A binder at this site has to deal with two kinds of chemistry side by side: β-strands rich in lysine and arginine, whose charged tips sit on long aliphatic stems, and a loop that offers leucines, amides and exposed backbone. The target is a T9SS type A sorting domain-containing protein from Polaribacter atrinae, and the binder is an antibody Fv. All structures and binding changes here are computational predictions, and none is measured.

Target sequence: MNNFTIKSKEKELIISSKEVIEKVQIYNLLGQNVTTKINLLKQPEVKVNTASFNKGIYIVRVKNSNGSFTKKININ

Starting design: VH: EVQLVESGGGLVQPGGSLRLSCAASEFTISDYEMSWVRQAPGKGLEWVSVILWGGFTFYADSVKGRFTISRDSSKNTLYLQMNSLRAEDTAVYYCARQDWDGDEDYWGQGTLVTVSS VL: DIQMTQPPSPLFASVGDRVTITCRASQSIQDDLAWYQQKPGKAPKLLIYKADNLASGVPSRFSGSGSETEFTLTISSLQPDDFATYYCQQQLNIRMTFGQGTKVEIK

Folding the sequences together gives this model.
Amino acid sequence: MNNFTIKSKEKELIISSKEVIEKVQIYNLLGQNVTTKINLLKQPEVKVNTASFNKGIYIVRVKNSNGSFTKKININ
Amino acid sequence: EVQLVESGGGLVQPGGSLRLSCAASEFTISDYEMSWVRQAPGKGLEWVSVILWGGFTFYADSVKGRFTISRDSSKNTLYLQMNSLRAEDTAVYYCARQDWDGDEDYWGQGTLVTVSS
Amino acid sequence: DIQMTQPPSPLFASVGDRVTITCRASQSIQDDLAWYQQKPGKAPKLLIYKADNLASGVPSRFSGSGSETEFTLTISSLQPDDFATYYCQQQLNIRMTFGQGTKVEIK
């Protein structure tokens, strides 16, 4: 059902999904939206610039036709 | 017909505890983000808590440390455990499935919690 | 938290009036703003999502506009069923705060 994956690299997150990604949001642990600009036209690998993010734990929310899904990710 | 039915409200003394339940029908509760929203008598709506698809939880500052949101997939039920209750917690408590990016959301009928000596 | 401010209640109006209710966010919330209608003894009902999208089953006399920090709910021709309290809610952050509400009462 939920087939997306997230890989964290130094300055970016790479989000891959079998389903078309309709929306990506990124939150810190306080629940504040820190999402940067995202190009959803470059699927199935959507890249998110995280160069401005502090190191720490973030919640990535992905919306597709099957619903809204979240995963924890650590940005180093 | 998606339905949400709250229960467990009542009269409780300050410092006491209650557990609210929200039974869901026609959808699987763990597949959605679920919220508690409260409304004190004669007052406006106040967001209280949310549980996300992955089980992450967030709370309003006014209840953090005293309230715990949880769910039980086997019973398709959302819970709000309320501890160390105060008079200002007196309110109707609604559970909600809010699709903040869609054209529908669902609310229960609310359950009244009264915290009074 | 993001603070949402609505005009003082009540707002008095007559059937047929064009009614405008405003909502201000303490910081930009982009277009992540919902409007709700609530009648006494009932749960809130979604009217508008994403600032200007009409929710399913909502009459076309309702409309939303605005972005960033300033938002407006408009009822083009007030009907008897529209006397209610209206809340805005920011949905940018997970901690989805509400405005204090604006009650529309009969003049």

Binder residues are marked HC (heavy chain) or LC (light chain) and numbered sequentially along each chain, without an antibody numbering scheme. Unmarked residues belong to the target. Each step is made on the current lead, the best design so far, and compared with it.

The first step is HC F58→P, in CDR-H2, and predicted binding is much weaker. The phenylalanine lies against L30 and G31 of the target loop and I59 of a strand. With proline, the complex cannot be modelled with confidence. Proline removes both the ring and a backbone NH, and it may distort the binder's own strand. The starting design remains the lead.

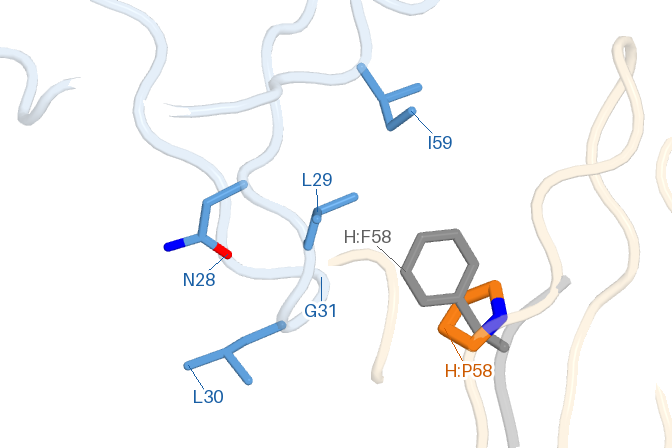
HC F58→P near target L30, G31 and I59, with the old side chain gray, the new one orange and target residues blue. The close-ups each come from a single predicted structure, whose polar contacts are dashed; the text goes by what most predictions agree on, which may be fewer bonds.

With LC N93→V, in CDR-L3, the design is predicted to bind much more weakly. The asparagine rests on Q32 and hydrogen-bonds to the backbone of N33, while the valine variant has no reliable placement. Valine is similar in size but has no polar side-chain group, so the missing bond is a plausible cause. The edit is dropped.

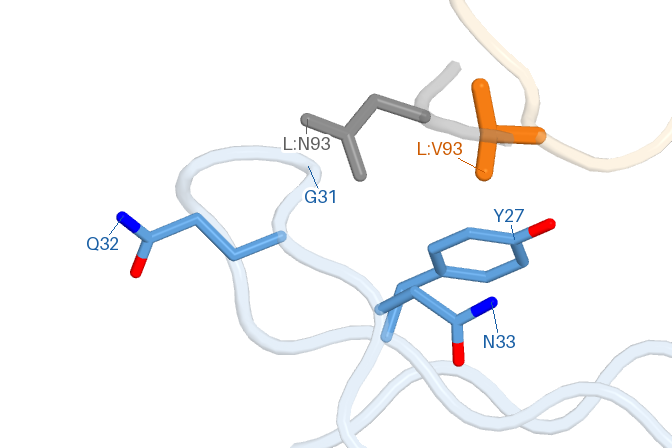
LC N93→V beside target Q32 and N33.

The next step pairs HC F58→V with LC I94→V, and predicted binding is far weaker. In the lead, LC I94 covers Y27 and G31 and makes a backbone-to-backbone hydrogen bond with G31, the same glycine that HC F58 touches. Both edits trim hydrophobic surface around this loop, but no dependable structure results, and their effects cannot be separated. Neither is kept.

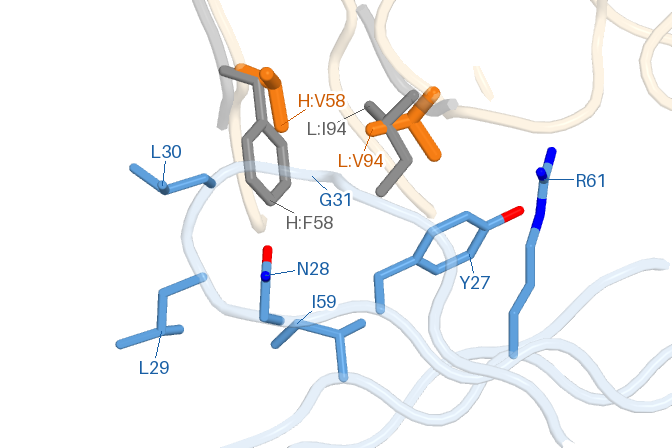
HC F58→V and LC I94→V around target Y27, L30, G31 and I59.

HC F56→L together with LC I94→N gives a design predicted to bind far more weakly. The HC F56 ring in CDR-H2 spans I59, T70, K71 and K72, and leucine offers a smaller, less flat surface. Asparagine would put a polar group where isoleucine meets the Y27 ring. Either could matter, since the binding mode becomes too uncertain to read. The lead stands.

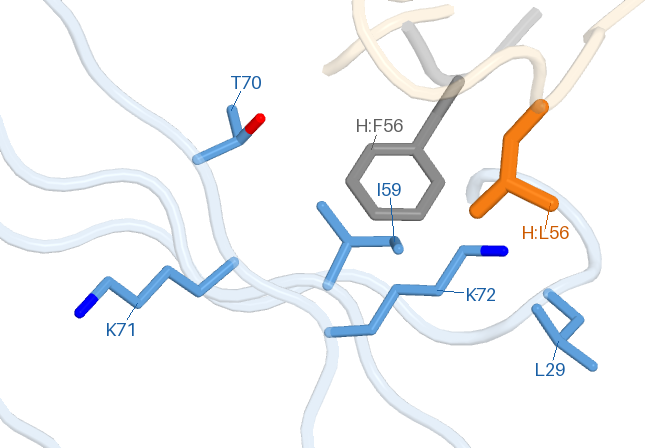
HC F56→L near target I59, T70, K71 and K72.

For HC E33→Y with LC N93→H, predicted binding is again much weaker. HC E33, in CDR-H1, forms a salt bridge with R61 and a hydrogen bond with S68, and tyrosine trades its charge for bulk. Histidine can hydrogen-bond, though perhaps not with the geometry that asparagine presents to N33. No trustworthy complex emerges to tell these possibilities apart, and both edits are discarded.

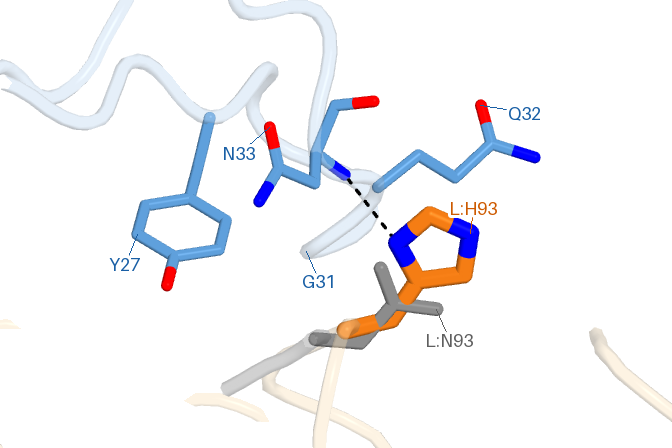
LC N93→H beside target Q32 and N33.

Combining HC F58→T with HC D99→T leaves predicted binding about the same. HC T58 only grazes L30, and HC T99, in CDR-H3, gives up the salt bridge to K63. Their neighbours adjust: HC F56 leaves T70, K71 and K72 and picks up L29, while HC W100 adds packing on V62 and a backbone hydrogen bond to K63. These gains may offset the losses, so neither original side chain appears indispensable. The lead is unchanged.

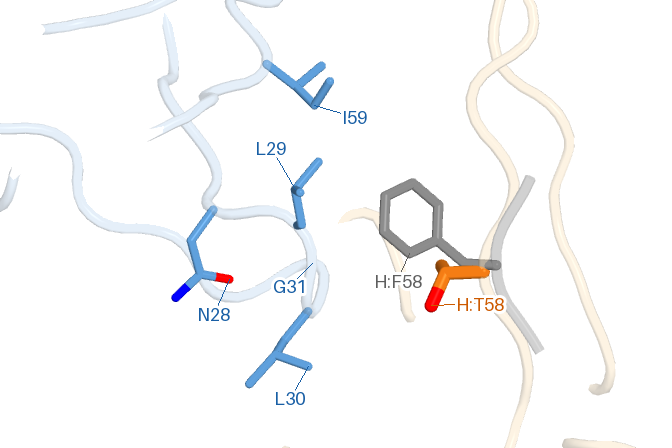
HC F58→T near target L29, L30, G31 and I59.

The variant carrying HC L52→Y and LC L92→D is predicted to bind much more weakly. In the lead, HC L52 of CDR-H2 sits on T70, and LC L92 of CDR-L3 touches N33 while its backbone bonds to Y27. Burying a new hydroxyl or carboxylate without a partner could be costly, but there is no credible structure in which to check this. Both edits are set aside.

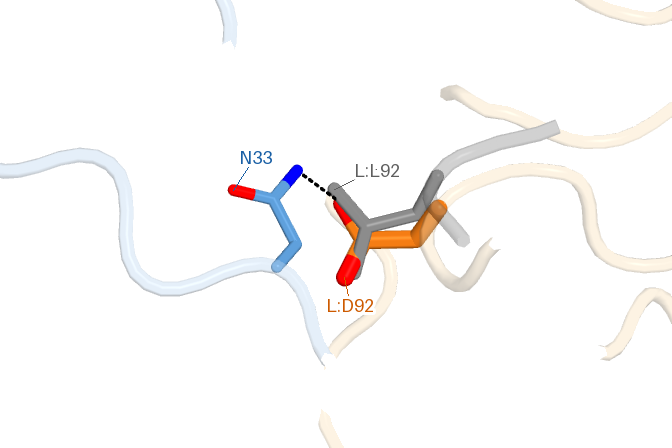
LC L92→D next to target N33.

HC D101→E, in CDR-H3, makes little difference to predicted binding. Aspartate pairs with K63, and the longer glutamate reaches both K63 and K23. HC W100 also gains contact with V62. Meanwhile the backbone bond to T70 passes from HC G54 to HC W53, and HC F56 loses touch with T70. The extra salt bridge brings no clear net benefit, and the edit is not carried forward.

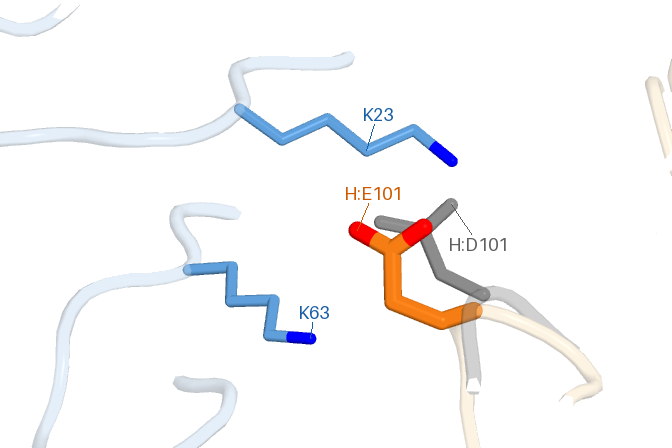
HC D101→E with target K23 and K63.

With HC L52→P and HC F56→W, predicted binding is far weaker. Both original residues pack on T70 from CDR-H2. Proline may bend that loop out of shape, and tryptophan may crowd the surface between I59 and K72. The variant's position on the target is unresolved, so neither explanation can be singled out. The lead stays as it is.

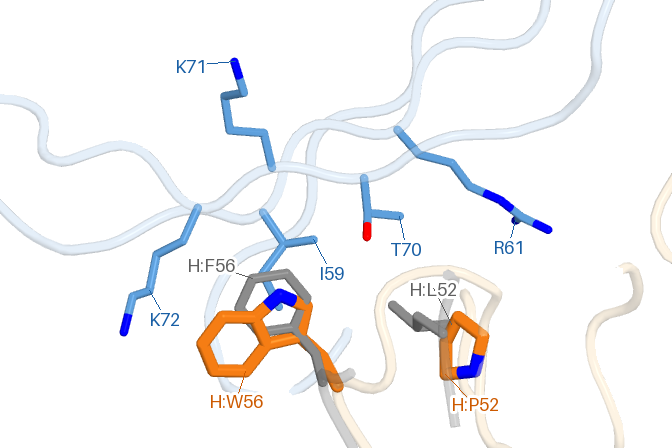
HC L52→P and HC F56→W near target I59, T70 and K72.

LC D32→E, in CDR-L1, yields a design predicted to bind more tightly. Both acids form a salt bridge with K23, so the contacts alone do not explain the gain. The extra methylene may let the carboxylate meet the lysine with less strain. This design becomes the current lead.

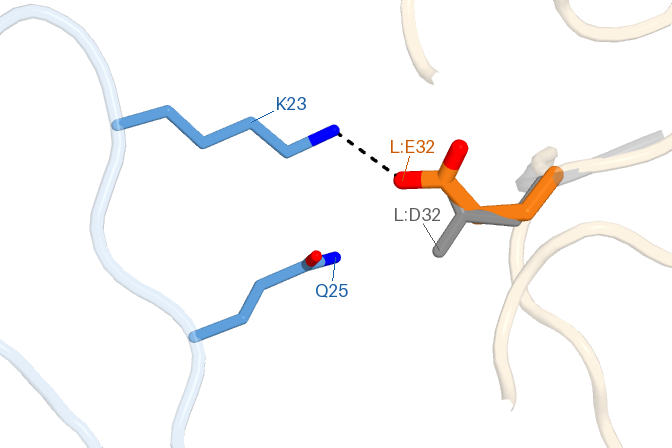
LC D32→E with target K23 and Q25.

After HC L52→F and HC D99→S, predicted binding is stronger. In the current lead, HC L52 touches I59 and HC D99 is only marginally in contact with K63. The new phenylalanine lies on R61 and T70, while the serine makes no lasting contact. HC W100 gains V24, V62 and a backbone bond to K63 but loses a hydrogen bond to S68, and HC D101 loses its pairing with K63.

The ring may suit the arginine's stem. HC W100 also gains the same V62 and K63 contacts in the variant with HC T99, hinting that a small neutral neighbour lets it settle differently. Neither edit is tested alone, and both join the lead.

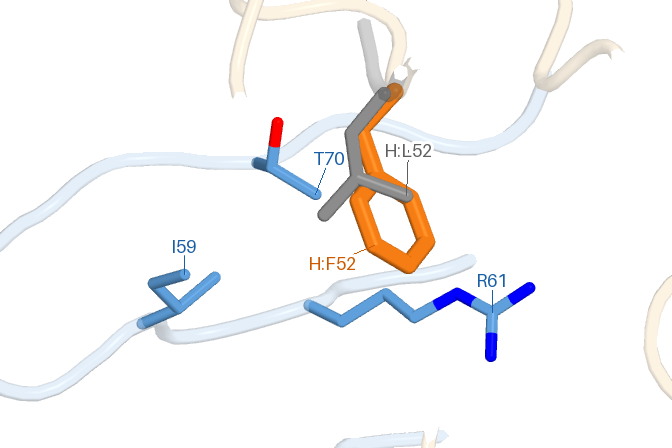
HC L52→F among target I59, R61 and T70.

The design with LC L92→Y and LC I94→L is predicted to bind more tightly. The tyrosine keeps the packing and backbone bond that LC L92 now makes with N33. LC L94 retains Y27 and G31, including the backbone bond, and also reaches R61. Elsewhere, HC W53 loses contact with N2. Leucine's different branching may fill the space beside R61 better, although the tyrosine could contribute too. Both edits are carried forward.

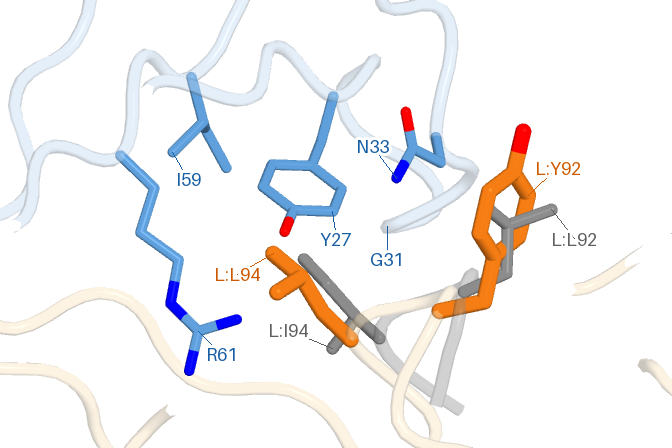
LC L92→Y and LC I94→L with target Y27, G31, N33 and R61.

HC E33→D makes predicted binding much weaker. The salt bridge to R61 survives, but HC G54 and HC W100 lose their backbone bonds to T70 and K63, and HC F56 comes off K71. HC W53 gains S68 and HC D101 pairs with K63 again, evidently without compensating. The shorter acid may reach R61 only by pulling the surrounding loops out of place. The lead keeps its glutamate.

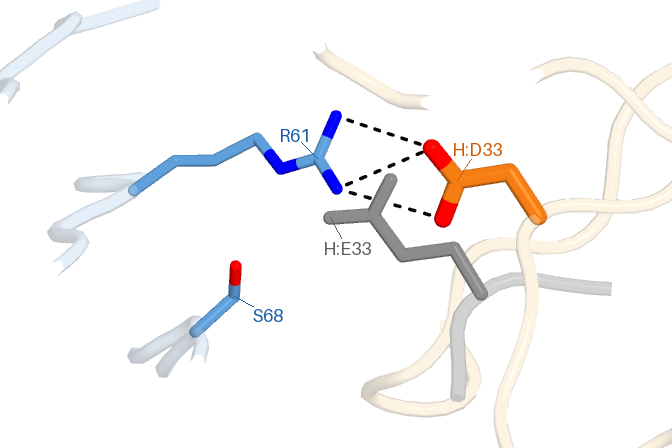
HC E33→D with target R61 and S68.

For HC F58→S with LC E32→D, predicted binding is far weaker. Serine abandons the contacts with L30, G31 and I59, while HC F56 loses T70 and K71 and LC L94 loses R61. The aspartate preserves the salt bridge to K23 and the hydrogen bond to Q25 that LC E32 makes in this lead. It does undo an earlier predicted gain, however, so it may share the cost with the lost packing. Neither edit is retained.

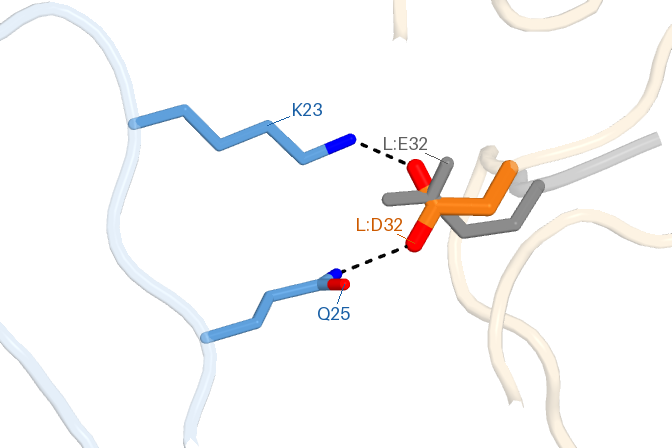
LC E32→D with target K23 and Q25.

HC E33→Q plus HC G54→K produces a design predicted to bind more weakly. Neutral glutamine merely brushes R61, and the CDR-H2 lysine loses the backbone bond that glycine makes to T70. HC F52 and HC F56 also leave T70, and HC W53 leaves F69, although HC F52 gains I59 and HC W53 gains I59 and T70. Removing an acid and adding a base both plausibly work against this positive surface. The lead is unchanged.

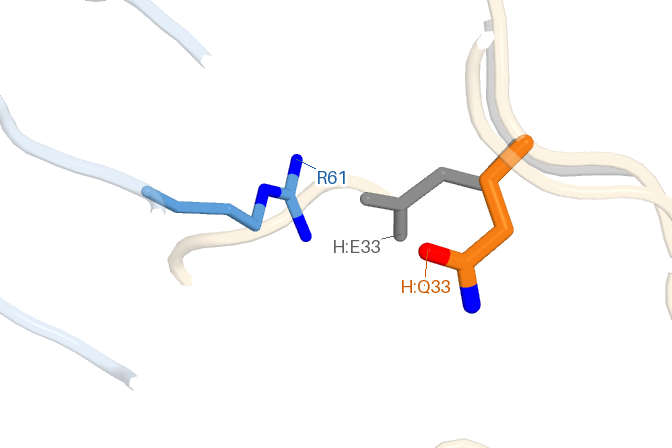
HC E33→Q near target R61, with the old binder laid onto the new pose.

The best design overall carries HC L52→F, HC D99→S, LC D32→E, LC L92→Y and LC I94→L. It is predicted to bind much more tightly than the starting design, with a confidently modelled interface.

Final design: VH: EVQLVESGGGLVQPGGSLRLSCAASEFTISDYEMSWVRQAPGKGLEWVSVIFWGGFTFYADSVKGRFTISRDSSKNTLYLQMNSLRAEDTAVYYCARQSWDGDEDYWGQGTLVTVSS VL: DIQMTQPPSPLFASVGDRVTITCRASQSIQDELAWYQQKPGKAPKLLIYKADNLASGVPSRFSGSGSETEFTLTISSLQPDDFATYYCQQQYNLRMTFGQGTKVEIK

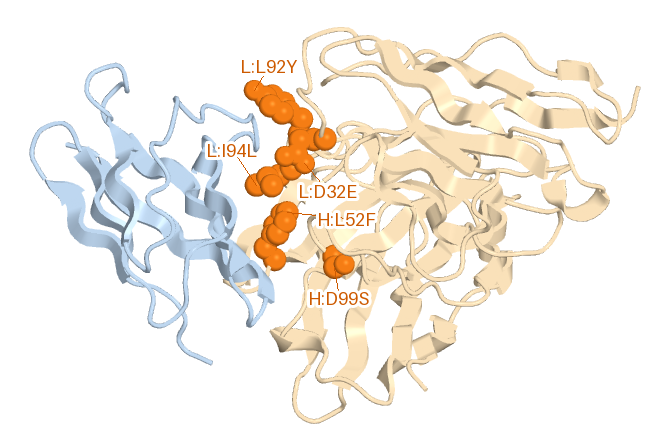
The whole final complex, with the target pale blue, the binder pale orange and side chains that differ from the start as orange spheres.

Against this target, the predictions favor glutamate at HC 33 for R61 and at LC 32 for K23, with aspartate poorer at both. Further charge pairing matters less: HC 99 can be small and neutral, and HC 101 accepts either acid.

On the strands, the favored design places aromatics at HC 52, 53, 56 and 100, covering I59, F69, T70 and the long basic side chains, while HC G54 bonds to T70. At the target loop it uses LC Y92, the amide of LC N93 for the N33 backbone, and LC L94 against Y27, G31 and R61. Phenylalanine is the safest choice at HC 58, although threonine is tolerated alongside HC T99.

The predictions argue most directly against shortening HC E33, proline at HC 58 and valine at LC 93. On the less certain evidence of paired edits, they also disfavor neutralizing HC E33, adding positive charge in CDR-H2, replacing HC F56, and putting small or polar side chains at LC 94.